Engineer: The target is a hemerythrin-related protein from Treponema: MDDFVSWDASYDLGIEYVDKQHRRLVELINELYHACLGEKGELEEKFKHVMKELVEYVMIHFKDEEKIMEEINYPNIKEHKQHHENFVKKILQSVNDYRNGKQFVPNTFVRFLRDWLFNHILISDKEWAKFYFANKK

The starting binder is an antibody Fv: VH: QVQLVQSGAEVKKPGASVKVSCKASGYTFTLFLINWMRQAPGQGLEWMGWILPLYSITKYADKFQGRVTFTLDTSISTAYMELSRLRSDDTAVYYCARSVVFDFYSEYWGQGTLVTVSS VL: DVVMTQSPLSLPVTLGQPASISCRSSQSLDEYPFFTDLHWYLQKPGQSPQLLIYKVSNRASGVPDRFSGSGSGTDFTLKISRVEAEDVGVYYCMQDEYIPATFGQGTKLEIK

Co-folded model of the target and the binder:
Amino acid sequence: MDDFVSWDASYDLGIEYVDKQHRRLVELINELYHACLGEKGELEEKFKHVMKELVEYVMIHFKDEEKIMEEINYPNIKEHKQHHENFVKKILQSVNDYRNGKQFVPNTFVRFLRDWLFNHILISDKEWAKFYFANKK
Amino acid sequence: QVQLVQSGAEVKKPGASVKVSCKASGYTFTLFLINWMRQAPGQGLEWMGWILPLYSITKYADKFQGRVTFTLDTSISTAYMELSRLRSDDTAVYYCARSVVFDFYSEYWGQGTLVTVSS
Amino acid sequence: DVVMTQSPLSLPVTLGQPASISCRSSQSLDEYPFFTDLHWYLQKPGQSPQLLIYKVSNRASGVPDRFSGSGSGTDFTLKISRVEAEDVGVYYCMQDEYIPATFGQGTKLEIK
Repeated sequence: MDDFVSWDASYDLGIEYVDKQHRRLVELINELYHACLGEKGELEEKFKHVMKELVEYVMIHFKDEEKIMEEINYPNIKEHKQHHENFVKKILQSVNDYRNGKQFVPNTFVRFLRDWLFNHILISDKEWAKFYFANKK
Repeated sequence: QVQLVQSGAEVKKPGASVKVSCKASGYTFTLFLINWMRQAPGQGLEWMGWILPLYSITKYADKFQGRVTFTLDTSISTAYMELSRLRSDDTAVYYCARSVVFDFYSEYWGQGTLVTVSS
Repeated sequence: DVVMTQSPLSLPVTLGQPASISCRSSQSLDEYPFFTDLHWYLQKPGQSPQLLIYKVSNRASGVPDRFSGSGSGTDFTLKISRVEAEDVGVYYCMQDEYIPATFGQGTKLEIK
């Protein structure tokens, strides 16, 4: 298992705006991974900053994807939105657990984010992108 | 310009419910938390919880769990707070306030809604 | 729940003089640095609360530089270098590091 994530051309959907957002998400995941290798307060502040930026960007990205799916009348949009909702819920639950003094394991959380986002890009997003191109012209 | 405008004052009897609205404008409604606070007469502020309009995700303070419900009408960028089984000690000014995710402090507050519970 | 204790509860001040308000938390706010946050609000008579200081020492937009915040751990301070008439109201500290978010009981600032 590779702890660093490199962009591969097979991850592209062919929709430049969305592909740029996906690349940015991968960049933020790599930054978060590097931040969780630190053990001192300065590195912990970097982790907090990157984590906040990543979560905010995820929410923007999901809203933008859902807007595209609405515009093209993607038939499975309800299921796709449910996947987005479940991911946001999991992130907010992790934050709540941390604030309630529960143990937070940064490496486990970063791997969860990576695995979820890649499954999302490689499977779920390719499905609506296929529909997008079938209806574009 | 970010603005939160709340519904008008209410007078209720013990055991009733109240629903306060908070209409948002000037920003993307779905991407920010709406926090709910209250302030009893002559007393300090008390946090009740938040709702994230994106996917209607809620968090309630334990004290209010089971009596408070946060809901939305995203078509009009409006959040609602409903408090049931009202008691006289629920008499307070109720506020909505916007925050980013992870932060419960806010620069933007509604004007407040006085709810009076009396027999 | 984290209890926030303010001192003093009543603060009469002469115009142009400094003022200082203390806020003490029942738990250290530095234990969970992911969201180490202590904030200050001013509620002017008849108005909604107004954010003054966020995350200990950052002034909110439009807040004059005569307001400053400091502190760490369990002890935090809001200072006003020169009190003006528009500073009258009740000051609250607030923590949102732990759930539930909690407020201090308030400090009423008045002009002598």

How does it sit?

Analyst: Both the complexes and the binding outcomes are computed predictions, not measurements. H: and L: mark the binder's heavy and light chains, each numbered sequentially; target residues have no prefix.

The Fv covers a mostly helical surface. In CDR-H2, H:Y55 hydrogen-bonds to E66, while H:I57 rests against V88, K89 and L92. H:L31, H:L52, H:L54 and H:V101 surround M59. In CDR-H3, H:D103 forms a salt bridge with K52. The light chain reaches F47, Y98 and R99.

Engineer: What does H:I57D + H:F102A do?

Analyst: Predicted affinity decreases sharply, and no reliable pose emerges. Aspartate puts charge where isoleucine meets V88 and L92, and alanine removes the CDR-H3 ring lying against K52, V55 and V95. Either loss of nonpolar contact could be responsible.

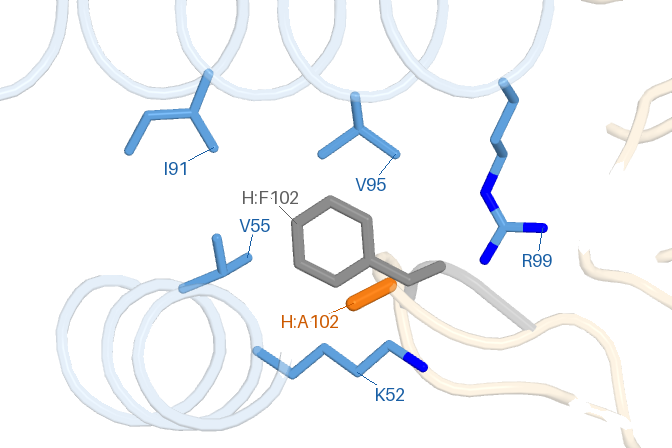
H:F102A is shown near K52, V55 and V95, with the old side chain gray, the new one orange and target residues blue. The close-ups each come from a single predicted structure, whose polar contacts are dashed; only those that persist from model to model count as bonds in the text.

Engineer: And H:Y55F + L:F34V + L:F35Y?

Analyst: It ranks far worse, with its placement uncertain. H:Y55F removes the hydroxyl that bonds to E66. In CDR-L1, valine offers F47 less surface, and tyrosine adds a polar group near Y98. Their effects cannot be separated.

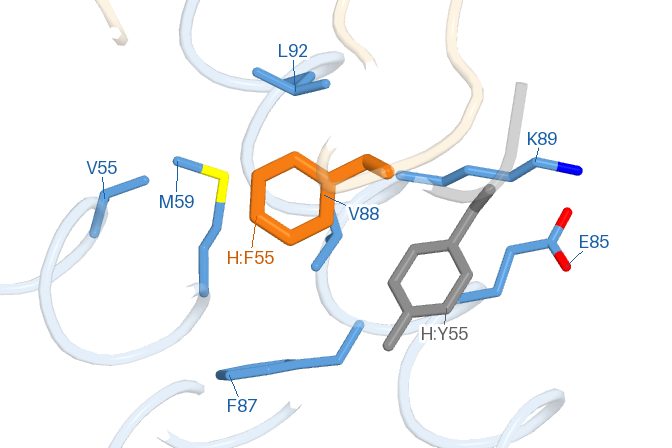
H:Y55F is shown with E85, V88 and L92.

Engineer: What about H:F102L alone?

Analyst: That is a predicted gain, making it the best design so far. Leucine keeps the V95 contact but gives up packing against K52 and V55 and a backbone hydrogen bond to R99. L:E97 gains its own backbone bond to R99. A smaller hydrophobic side chain may let the loops settle better, though the contacts do not fully explain it.

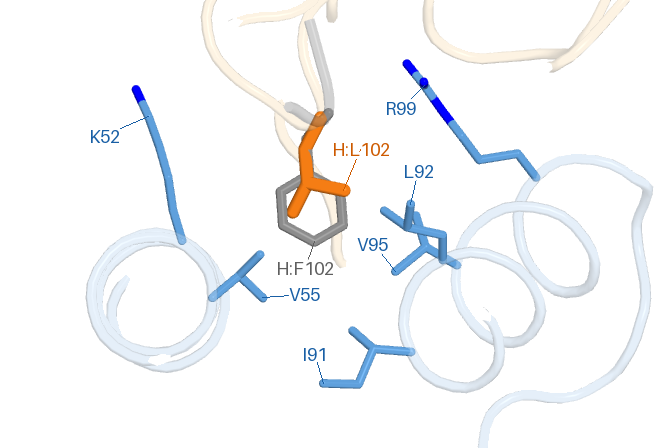
H:F102L is shown among K52, V55, V95 and R99.

Engineer: How does H:Y55R + H:I57Y compare?

Analyst: This variant is expected to be a much weaker binder, and has no dependable pose. Flexible, charged arginine replaces the ring against H84, E85 and V88, while tyrosine may be too bulky for the isoleucine site.

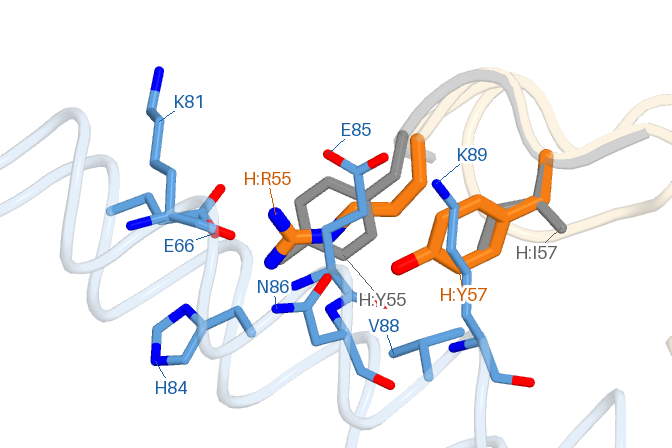
H:Y55R + H:I57Y is shown with E66, H84, E85 and V88.

Engineer: What happens with H:T28D + L:E97T?

Analyst: The modelled interaction gets stronger, and both edits carry forward. In CDR-H1, threonine only grazes K63, whereas aspartate forms a salt bridge with it, and H:T30 adds a hydrogen bond. The CDR-L3 edit loses the backbone bond to R99. Elsewhere, L:D37 pairs with K48, although the like-charged L:K55 also comes close. The new charge pairs plausibly outweigh the costs.

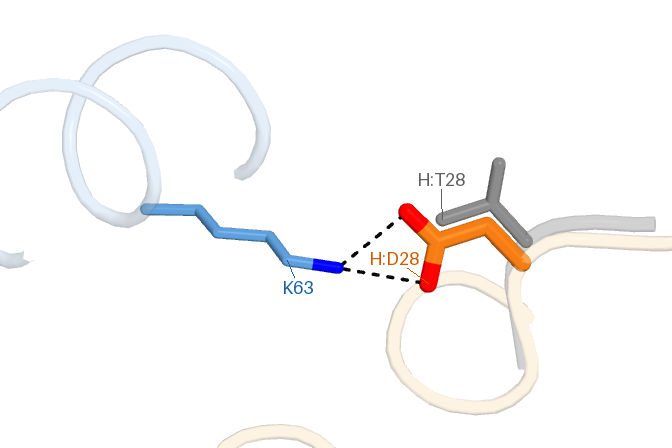
H:T28D is shown beside K63.

Engineer: And H:Y55L + L:F34M?

Analyst: A large predicted loss, without a trustworthy pose. Leucine cannot supply the hydrogen bond to E66. L:F34 by now lies against F47, K48 and F104, an aromatic-rich patch that may suit a flat ring better than methionine.

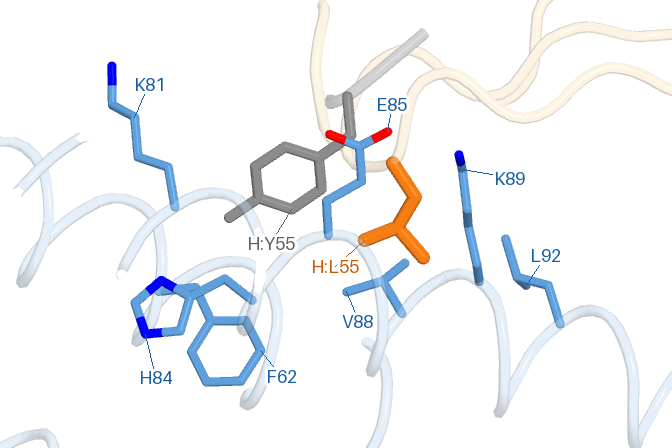
H:Y55L is shown with H84, E85 and V88.

Engineer: How about H:Y55H + L:F35N?

Analyst: The modelled interaction gets much weaker, and the pose is unresolved. Histidine keeps a ring but may be too short to reach E66. Asparagine replaces a phenylalanine now touching V95 and R99, probably sacrificing nonpolar contact.

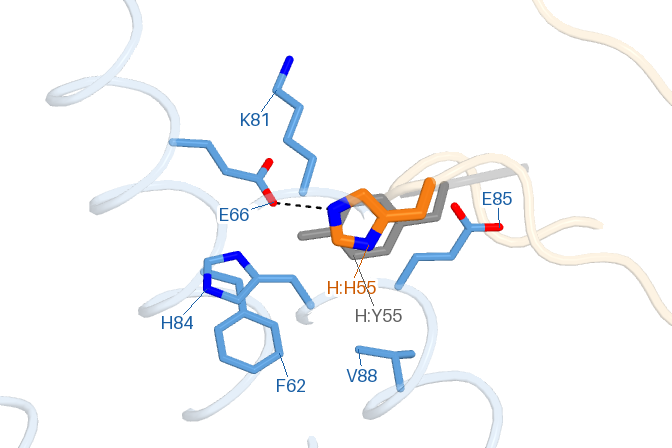
H:Y55H is shown with F62, E66 and H84.

Engineer: Where does H:V100D + H:D103N + L:D96Y land?

Analyst: It ranks far worse and cannot be placed reliably. Two edits neutralize the acids pairing H:D103 with K52 and L:D96 with R99. The new aspartate replaces a valine that only brushes K52 and E56, and E56 could repel it.

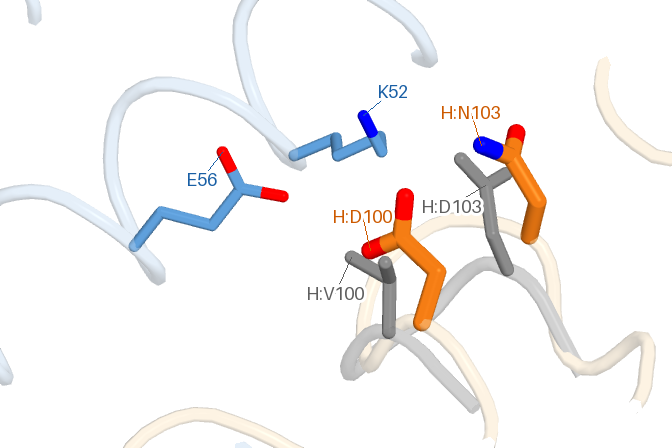
H:V100D + H:D103N is shown with K52 and E56.

Engineer: What of H:L31D + H:L102I + H:F104W?

Analyst: Predicted affinity decreases steeply. H:D31 gains a salt bridge to K63 but loses leucine's contact with M59 and I60. In CDR-H3, isoleucine keeps K52 and V95 and adds a backbone bond to R99 but loses M51, while tryptophan still meets R99. Lost hydrophobic packing may cost more than the polar bonds return.

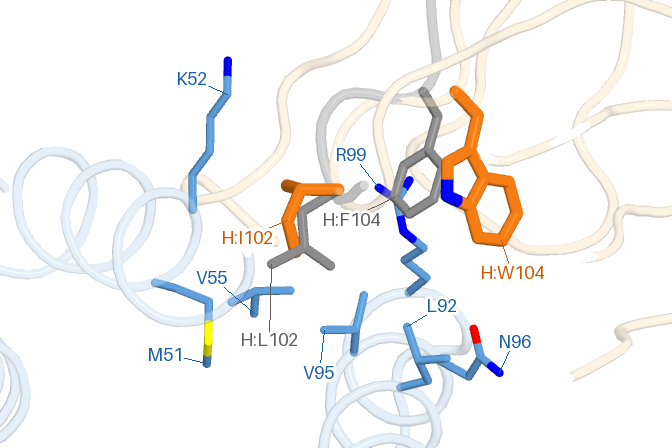
H:L102I + H:F104W is shown with M51, K52, V95 and R99.

Engineer: And H:I57R + H:F104V?

Analyst: Expect a much weaker binder, with no settled pose. Arginine brings positive charge to a site next to K89 and the nonpolar V88 and L92, probably a poor match. Valine also removes the ring resting on R99.

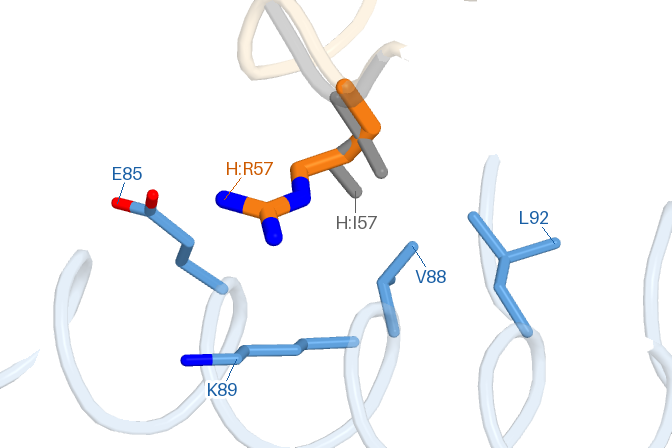
H:I57R is shown with V88, K89 and L92.

Engineer: What does L:P33L + L:T97S do?

Analyst: Predicted affinity increases, so this becomes the best design so far. The CDR-L1 proline hardly reaches E44 and K48, whereas leucine nestles against the target's F104. Serine, like threonine, only skims R99. The new hydrophobic contact is the likelier explanation, though it is not isolated.

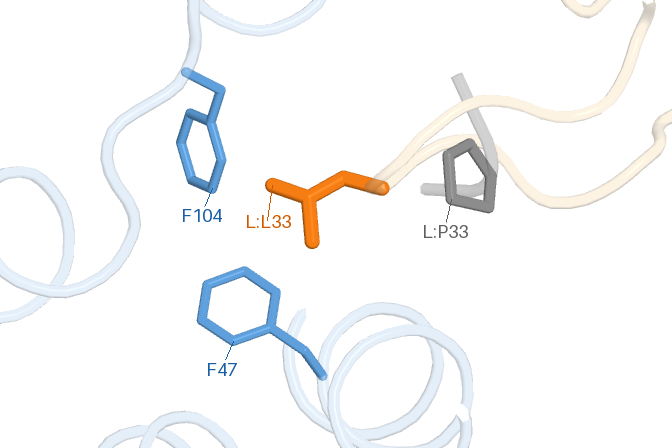
L:P33L is shown with the target's F47 and F104.

Engineer: How about H:F104L + L:E31D + L:F35G?

Analyst: It ranks better, and all three edits stay. L:E31 scarcely meets E44, but the shorter L:D31 lies against Y98 and hydrogen-bonds to it. The other edits give up ring contacts with R99 and E45, while H:V101 gains V55 and H:L102 loses V55 but bonds to R99 through its backbone. Less bulk may help the loops reseat.

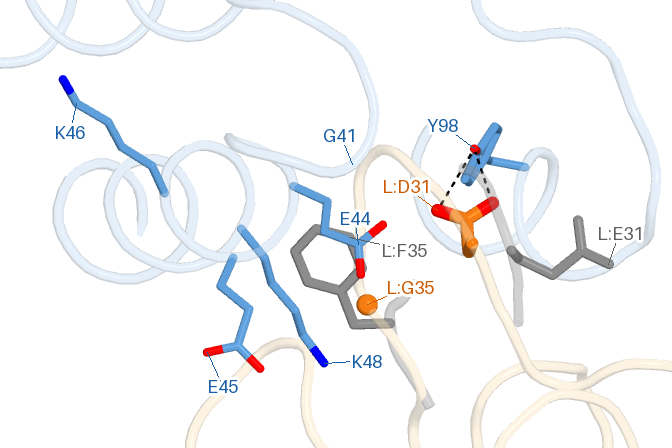
L:E31D + L:F35G is shown with E44, E45 and Y98.

Engineer: And H:W50G + H:L54V + H:D103R?

Analyst: That brings a large predicted loss and an uncertain pose. Glycine removes the ring covering L92, and valine shortens the reach toward M59. H:D103 now pairs with both K48 and K52, so arginine there probably turns attraction into repulsion.

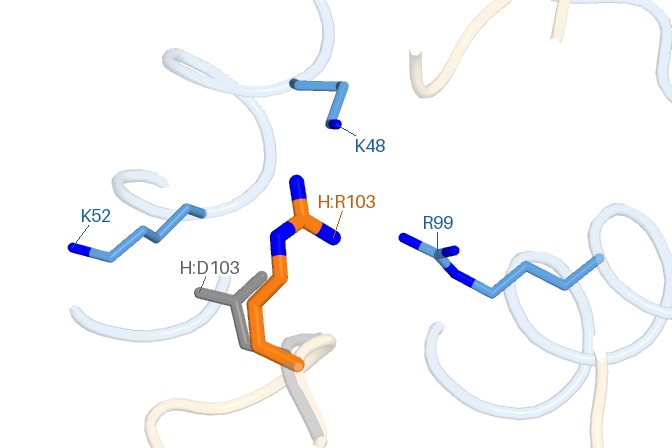
H:D103R is shown with K48, K52 and R99.

Engineer: What happens with H:L52I + H:Y55F?

Analyst: The modelled interaction gets far weaker. Phenylalanine preserves tyrosine's packing but loses the E66 hydrogen bond, suggesting that the hydroxyl matters. However, H:L52I also trades M59 for L92, so either edit could contribute.

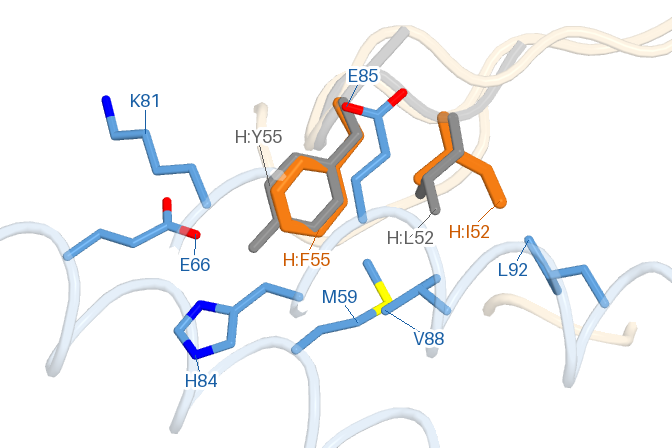
H:L52I + H:Y55F is shown with M59, E66, H84 and L92.

Engineer: And H:L31F + L:Y98G?

Analyst: Predicted affinity is essentially unchanged, and neither edit is kept. Phenylalanine retains M59 and I60 and adds K63. In CDR-L3, glycine has as little contact with R99 as tyrosine does. L:I99 gains N100 while H:K59 loses N96, so small shifts may cancel.

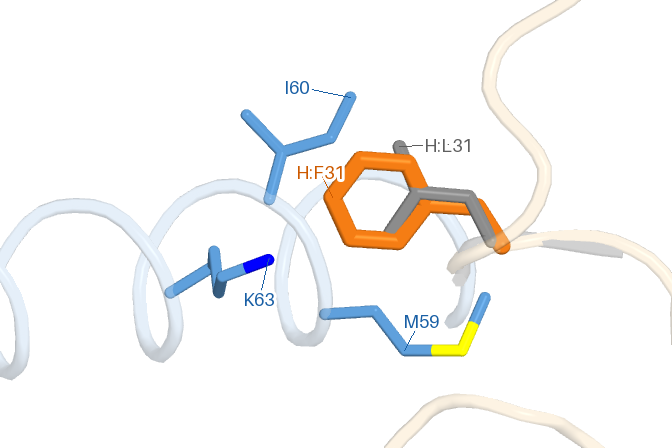
H:L31F is shown with M59, I60 and K63.

Engineer: Which design is best overall?

Analyst: The one carrying H:T28D + H:F102L + H:F104L + L:E31D + L:P33L + L:F35G + L:E97S. It is expected to be a much stronger binder than the start, with a confidently modelled interface: VH: QVQLVQSGAEVKKPGASVKVSCKASGYDFTLFLINWMRQAPGQGLEWMGWILPLYSITKYADKFQGRVTFTLDTSISTAYMELSRLRSDDTAVYYCARSVVLDLYSEYWGQGTLVTVSS VL: DVVMTQSPLSLPVTLGQPASISCRSSQSLDDYLFGTDLHWYLQKPGQSPQLLIYKVSNRASGVPDRFSGSGSGTDFTLKISRVEAEDVGVYYCMQDSYIPATFGQGTKLEIK

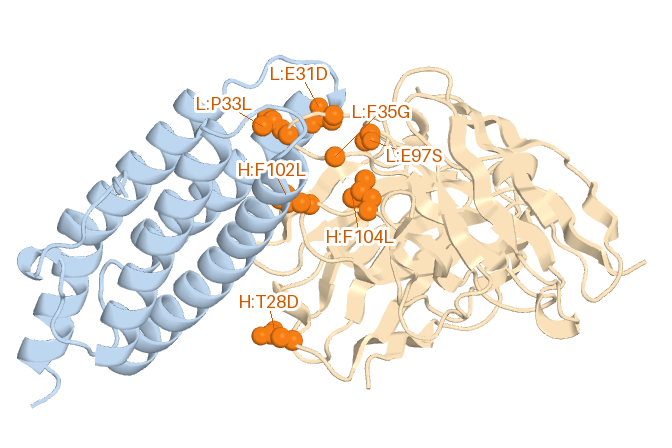
The final complex is shown with the target pale blue, the binder pale orange and side chains that differ from the start as orange spheres.

Engineer: So what does this target want from a binder?

Analyst: The predictions favor hydrophobic coverage of the helices: leucine or possibly phenylalanine at H:31 over M59 and I60, H:W50 and H:I57 against L92, and H:L102 against V95. They favor tyrosine at H:55 for packing plus the E66 bond; every variant replacing it ranks far worse, though always with other edits. In CDR-L1, nonpolar L:L33 and L:F34 cover F47 and Y98, with L:D31 supplying a hydrogen bond.

Acids suit the target's basic residues: H:D28 for K63, H:D103 for K48 and K52, and L:D37 for K48 and R99. Only H:F102L is assessed alone, so the other preferences are inferences. On that evidence, the predictions favor keeping those acids and avoiding charge at H:31 or H:57, loss of the H:Y55 hydroxyl, and tiny side chains at H:50 or H:102.